# Fitting a minibinder to holo-[acyl-carrier-protein] synthase

This site on bacterial holo-[acyl-carrier-protein] synthase mixes aromatic and other nonpolar side chains with arginines, histidines and glutamates. A binder faces the problem of covering an oily surface while accommodating the polar groups around it.

Target sequence: MIIGIGTDIVEIERIREMIARHGDHFLNRCFTPNEIEYAQRHRDSAVRFSGRWAAKEAVVKVLGTGFVQGITFHDIEVISLHTGQPTVQLSGEALQISQQLKIAEIKLTISHAREYATATAIGVSA

Starting minibinder, 63 residues: SRKKRARAAVRRYLIETEGWSDSQVNRLFLIFADPDVDDDDASGLVSHLLAAARYAKRLFSDQ

Modelled complex:
């Protein structure tokens, strides 16, 4: 059963400007070490960071809370499988909320074009 | 504390004057409000957050 759906779209240049302006401070607050390592393996890492940003926003919409006190950007980690397929791992307050909602899994897809990255997340029950 | 008052003032200003949502302010604080800043440095925190806010609003979804 579908418990929730969330989508987000972000302009890649907004992420690129944040990285240029704030550097590691922005990256370390918004992304896990694994996500940073993944994105930095690519020539245009801003594209990969934008996808991860959109994914975190989409997941938060599935949870229905926004970024309220207790949920952090690190609570939602995007992990690529060996196939390249993105998956979501929750921790902290985000995990607790997902359990209260009876979400067994969050399905995720990420796409990008020249100017935008988008993600869709679907919370599903067992 | 001075840090808590500084954050409250920034939140009130951004919401009431600049049309931010609470969710957008929460994102700003998650990224730019250093939890290790000394309580005596609260005026620097206000300036830092307002400077960041000018640029960052377009990144934050207001849903």
């Amino acid at each position: 059963m579908i418990i929730g759906i969330g989508t987000d779209i972000v302009e890649i240049e907004r992420i690129r400007e944040m990285i240029a302006r704030h550097g590691d401070h922005f990256l370390n607050r918004c992304f896990t070490p694994n996500e940073i390592e993944y994105a930095q393996r690519h020539r245009d890492s801003a594209v990969r960071f934008s996808g991860r940003w959109a994914a975190k926003e989409a997941v938060v919409k599935v949870l229905g809370t926004g970024f309220v006190q207790g949920i952090t950007f690190h609570d939602i980690e995007v992990i690529s499988l060996h196939t390249g397929q993105p998956t979501v791992q929750l921790s902290g307050e985000a995990l607790q909320i997902s359990q209260q909602l009876k979400i067994a899994e969050i399905k995720l897809t990420i796409s990008h074009a020249r100017e935008y990255a988008t993600a869709t997340a679907i919370g599903v029950s067992a | 504390s001075r840090k808590k008052r500084a954050r409250a003032a920034v939140r009130r200003y951004l919401i009431e004057t600049e049309g931010w949502s609470d969710s957008q302010v929460n994102r700003l604080f998650l990224i730019f409000a250093d939890p290790d800043v000394d309580d005596d440095d609260a005026s620097g925190l206000v300036s830092h957050l307002l400077a960041a806010a000018r640029y960052a609003k377009r990144l934050f979804s207001d849903q």

All structures and outcomes described here are computed predictions, and none comes from an experiment.

At the start, binder helix 2 sets Leu30 and Ile31 against a group of target aromatics, while its Arg27 forms a salt bridge with target Glu57. Helix 3 and the following loop supply further contacts. Each trial makes a substitution in the incumbent, the best design so far, and is compared with it.

## Trial 1: F29E

Binder Phe29, in helix 2, only grazes target Arg29. Is the prediction for F29E a gain, a loss or no change?

Result: A large loss. The variant cannot be placed reliably on the target. So faint a contact does not explain this, though the ring may support the binder's own fold.

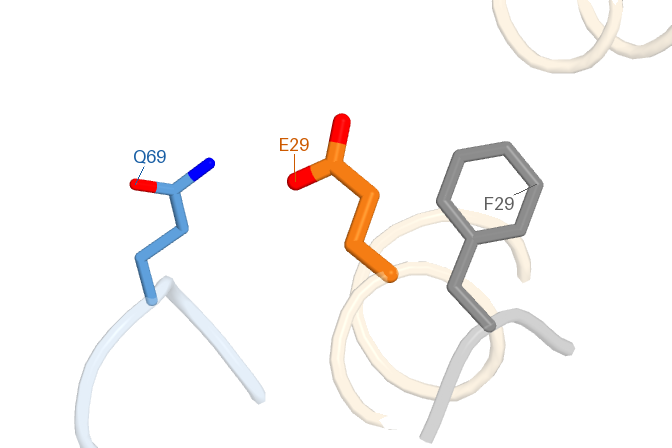
F29E laid onto the earlier pose near target Gln69, with the old side chain gray, the new one orange and the target's residues blue. Throughout, dashed lines are the polar contacts of just the one model drawn; a bond that most other predictions lack is treated as absent in the text.

## Trial 2: L59V

Binder Leu59, in helix 3, nestles among target Ile15, Met18, Phe26 and Trp53. How would L59V change the interaction?

Result: It is predicted to weaken it, and the bound arrangement becomes uncertain. Valine is nonpolar too, but probably too short to fill this pocket.

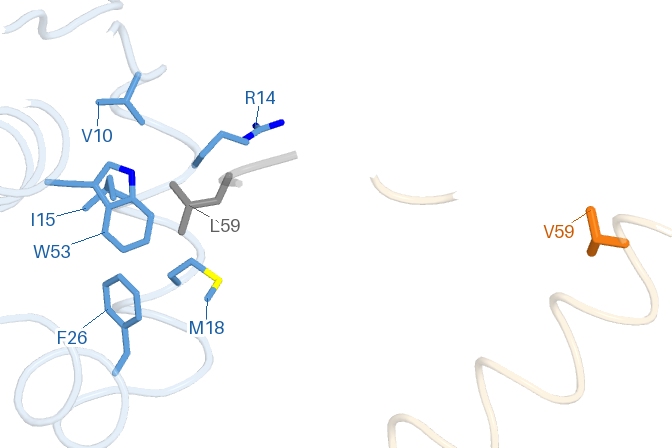
L59V laid onto the earlier pose, among target Ile15, Met18, Phe26 and Trp53.

## Trial 3: F60N

Binder Phe60, in the loop after helix 3, rests against target Trp53. Could F60N boost affinity?

Result: No, predicted binding falls sharply. No dependable model of the complex emerges. A small polar amide is presumably a poor replacement for a ring against tryptophan.

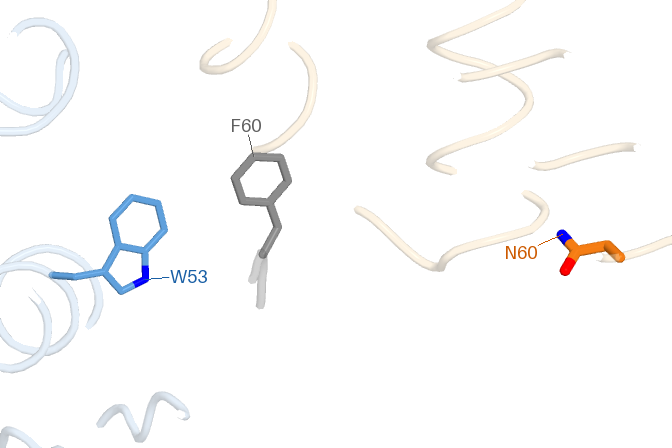
F60N laid onto the earlier pose, beside target Trp53.

## Trial 4: F32L

Binder Phe32, in helix 2, lies against target Met18, His22 and His25. If F32L is introduced, does binding go down?

Result: Yes, predicted binding drops steeply, and the binder's position is left in doubt. Leucine may lack the broad, flat face needed to cover these residues.

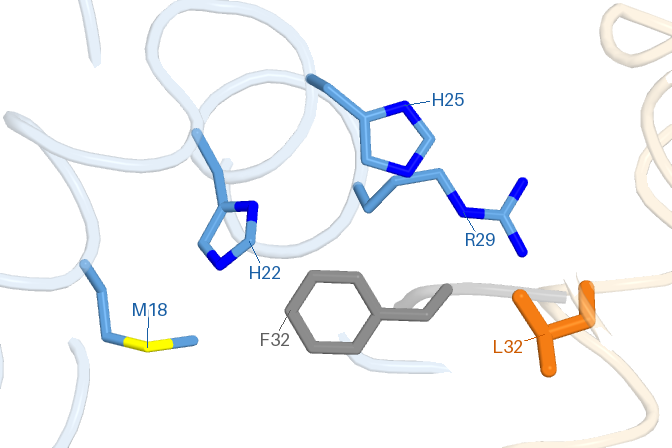
F32L laid onto the earlier pose, near target Met18, His22, His25 and Arg29.

## Trial 5: Q63P

Gln63, the binder's terminal residue, brushes target Lys61. Could Q63P cost the binder some grip?

Result: No, the modelled grip stays about as before. Proline makes no lasting target contact, suggesting that the original touch matters little. The starting design remains the incumbent.

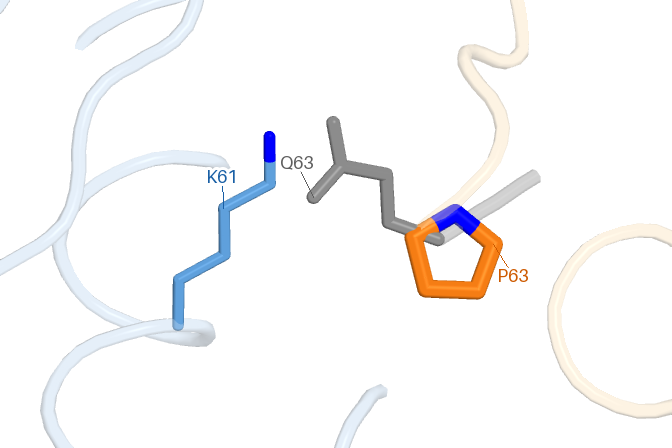
Q63P near target Lys61.

## Trial 6: D38P

Binder Asp38 sits in a loop, without persistent target contact. Does binding survive D38P intact?

Result: Yes, and it is predicted to improve, so D38P is carried forward. Pro38 does not engage the target either, so contacts offer no explanation. Proline restricts the backbone and may steady the loop.

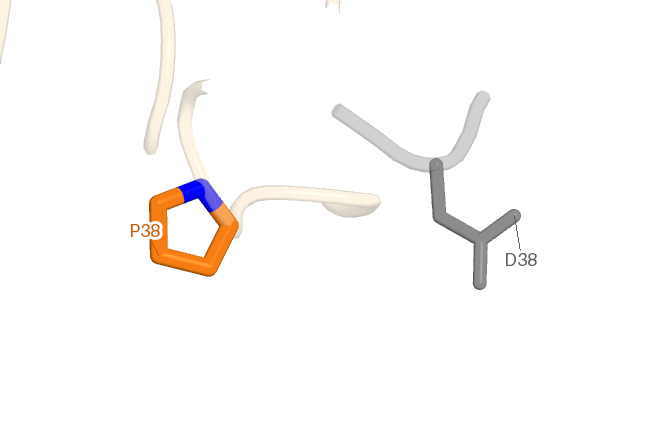
D38P, with the old binder laid onto the new pose and no target residue near enough to draw.

## Trial 7: Q63N

Binder Gln63 still makes only glancing contact with target Lys61. Gain, loss or no change from Q63N?

Result: Essentially no predicted change. The shorter amide touches Lys61 just as lightly, and the incumbent keeps glutamine.

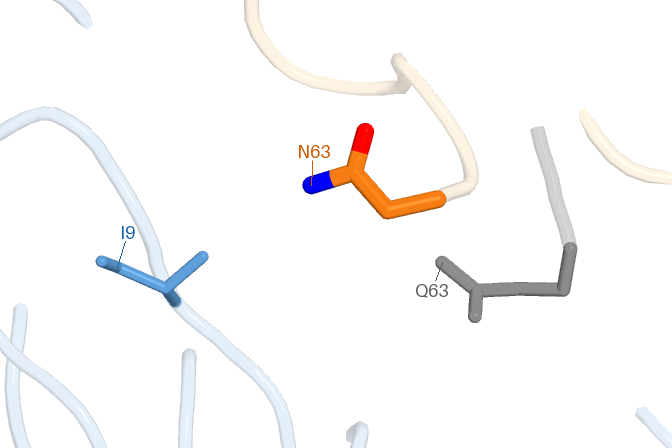
Q63N near target Ile9, with the old binder laid onto the new pose.

## Trial 8: D40S

Binder Asp40 is another loop residue with no regular partner on the target. How would D40S change the interaction?

Result: It is expected to weaken it, so aspartate stays. Serine also lacks a target partner. The cause may lie in loop shape or overall charge, but the contacts cannot say.

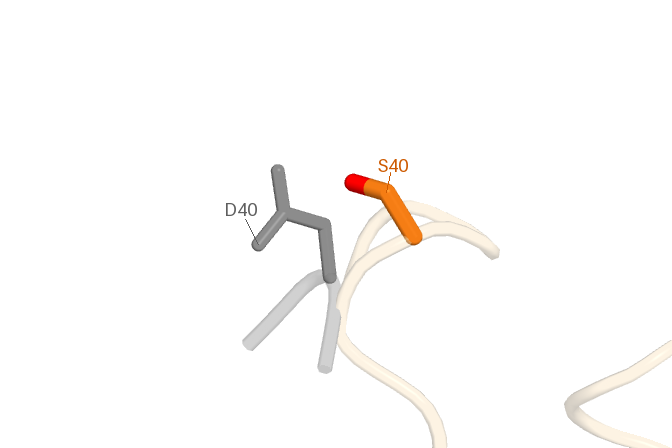
D40S, with no target residue near enough to draw.

## Trial 9: Y55E

Binder Tyr55, in helix 3, leans on target Arg21. Could Y55E boost affinity?

Result: Yes, predicted binding rises, and Y55E joins the incumbent. Glu55 still lies against Arg21, adding a salt bridge to it and a hydrogen bond to target His22. Elsewhere, binder Ser23 and Asn26 gain contacts with target Phe67, and binder Arg27 with target Phe73. Binder Phe32 and Ala56 lose their packing against target His25 and Met18, respectively. A flexible polar side chain may suit this edge better than a bulky ring, although the wider shifts could also contribute.

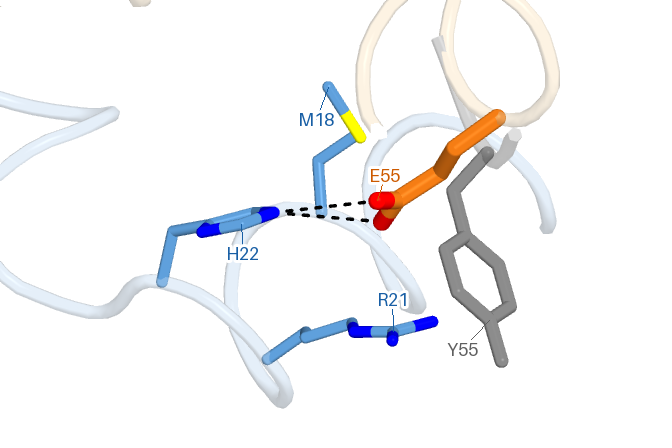
Y55E beside target Met18, Arg21 and His22.

## Trial 10: L59W

Binder Leu59 now touches target Arg14, Ile15, Met18, Phe26 and Trp53, and its backbone hydrogen-bonds to Trp53. Could L59W cost the binder some grip?

Result: Yes, the predicted grip loosens greatly. Trp59 retains only Arg14 and Met18. Binder Ile31 also leaves target Phe26, and binder Arg58 loses a salt bridge to target Glu11. Since valine fares worse too, the pocket seems sized for leucine, which stays.

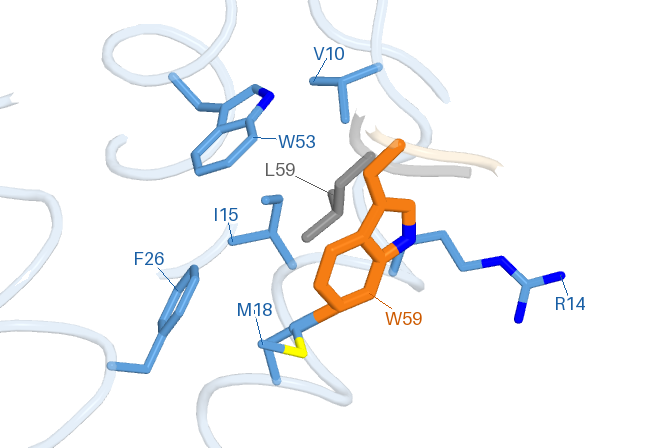
L59W among target Arg14, Ile15, Met18, Phe26 and Trp53.

## Trial 11: A52N

Binder Ala52, in helix 3, makes no sustained target contact. Does binding survive A52N intact?

Result: Yes, and computed binding improves, so A52N is carried forward. Asn52 hydrogen-bonds to target His22, and binder Ser23 gains packing against target Phe67. The amide probably helps by reaching a polar partner that alanine's methyl group cannot use.

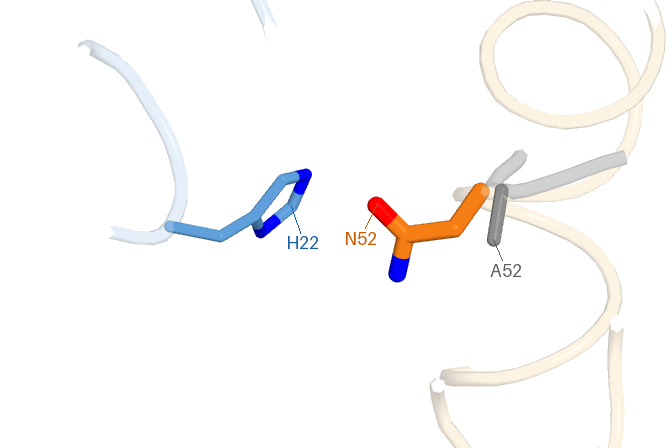
A52N beside target His22.

## Trial 12: Q63N

In this incumbent, binder Gln63 lies against target Lys61. Gain, loss or no change from Q63N here?

Result: No appreciable change is predicted, and glutamine stays. Asn63 lets go of Lys61, while binder Ser61 gains a hydrogen bond to target Asp8. These changes may cancel, or both may be minor.

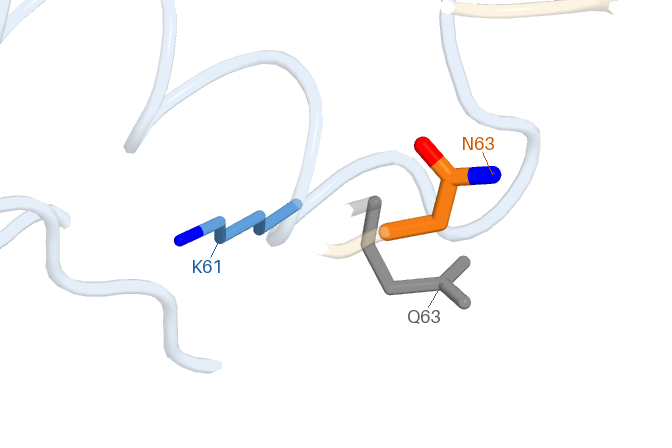
Q63N near target Lys61.

## Trial 13: F60W

Binder Phe60 continues to rest on target Trp53. How would F60W change the interaction?

Result: It is predicted to weaken it greatly and is not kept. Trp60 still meets Trp53, so the contacts leave the loss unexplained. The larger ring may fit awkwardly or strain the loop.

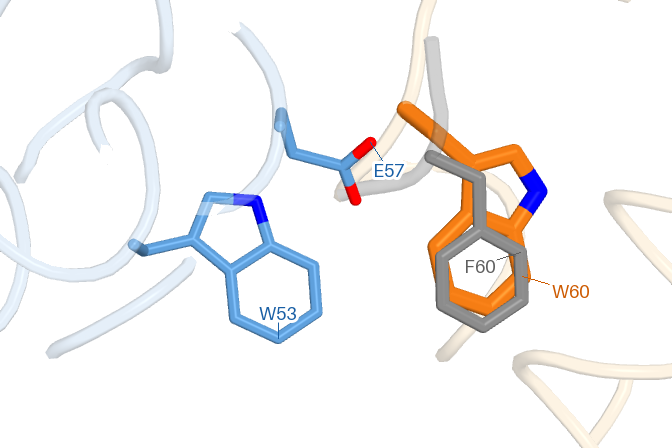
F60W near target Trp53 and Glu57.

## Trial 14: E55R

Binder Glu55 lies against target Met18 and Arg21, with a salt bridge to Arg21 and a hydrogen bond to His22. Could E55R boost affinity?

Result: No, predicted binding stays about level, and glutamate remains. Arg55 preserves the packing but loses those polar bonds and brings a like charge near Arg21. This tolerance suggests that the gain from Y55E owes less to the salt bridge than to replacing tyrosine with a flexible polar chain.

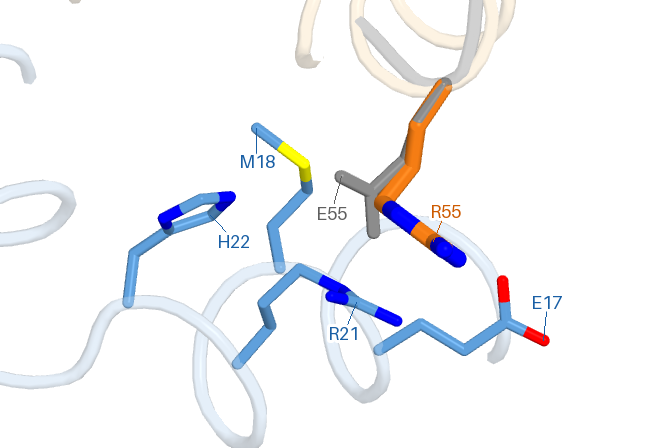
E55R near target Glu17, Met18, Arg21 and His22.

## Trial 15: F60L

The partner of binder Phe60 is again target Trp53. If F60L is introduced, does binding go down?

Result: Yes, predicted binding drops, so phenylalanine stays. Leu60 still touches Trp53, but binder Leu59 loses its backbone hydrogen bond to that residue, and binder Glu55 leaves target Met18. New packing of binder Arg27 on target Glu57 and binder Ala56 on Met18 does not compensate. Taken with asparagine and tryptophan, this suggests that phenylalanine's particular size and shape matter.

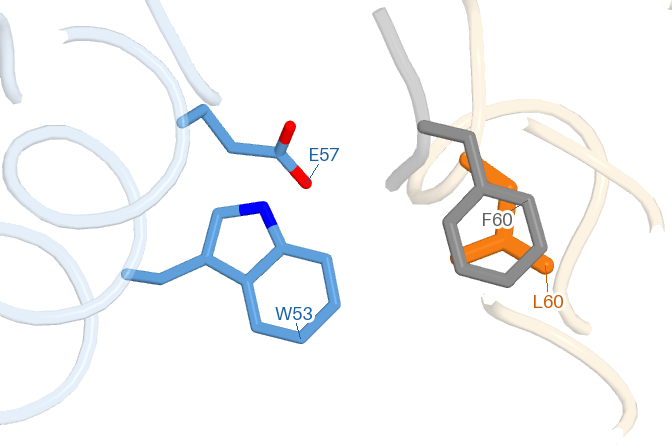
F60L near target Trp53 and Glu57.

## Trial 16: F32L

Binder Phe32 now contacts target Met18 and His22. Could F32L cost this incumbent some grip?

Result: Yes, the modelled grip loosens greatly, and again no reliable placement emerges. The ring appears important even without its earlier contact with target His25.

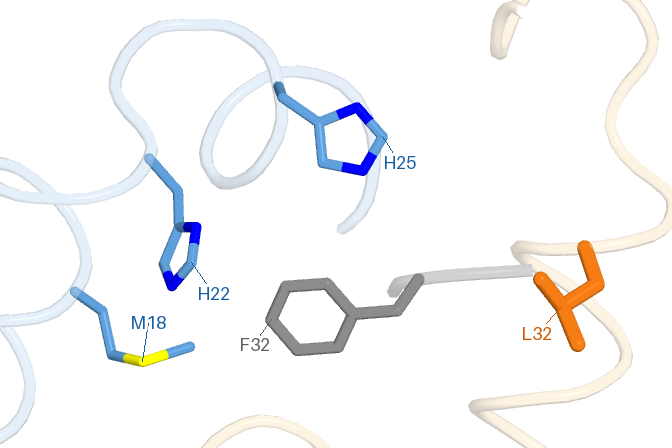
F32L laid onto the earlier pose, near target Met18, His22 and His25.

## The design with D38P+A52N+Y55E

The best design overall carries D38P+A52N+Y55E. It is predicted to bind far better than the start, with a confidently modelled interface.

Final sequence: SRKKRARAAVRRYLIETEGWSDSQVNRLFLIFADPDVPDDDASGLVSHLLANAREAKRLFSDQ

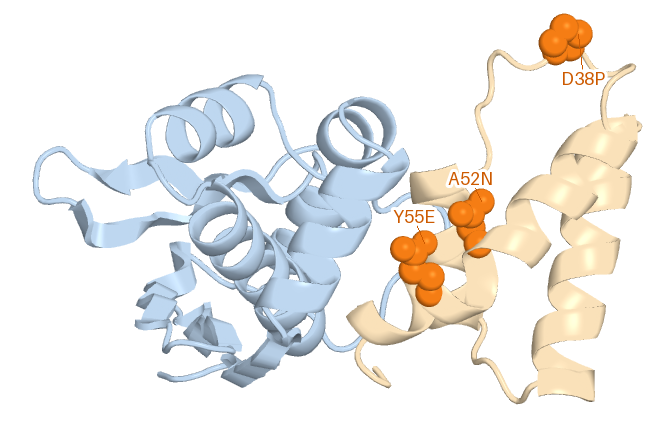
The whole final complex, with the target pale blue, the binder pale orange and the side chains of D38P+A52N+Y55E as orange spheres.

## What this target wants

The predictions favor a closely fitted nonpolar core: binder Phe32 against target Met18 and His22, binder Leu59 in the pocket lined by target Ile15, Met18, Phe26 and Trp53, and binder Phe60 against Trp53. Binder Ser23, Asn26, Arg27, Leu30 and Ile31 extend the interface across target Phe67 and Phe73, though no trial varies them.

Near target Arg21 and His22, the predictions favor polar binder residues: asparagine at 52 and a flexible chain at 55, where glutamate and arginine fare similarly. Away from the interface they favor binder Pro38, while position 63 tolerates both replacements tried.

The binder substitutions to avoid, on these predictions, are leucine at 32, valine or tryptophan at 59, and asparagine, leucine or tryptophan at 60. The same goes for F29E and D40S: a residue with little target contact is not necessarily free to change.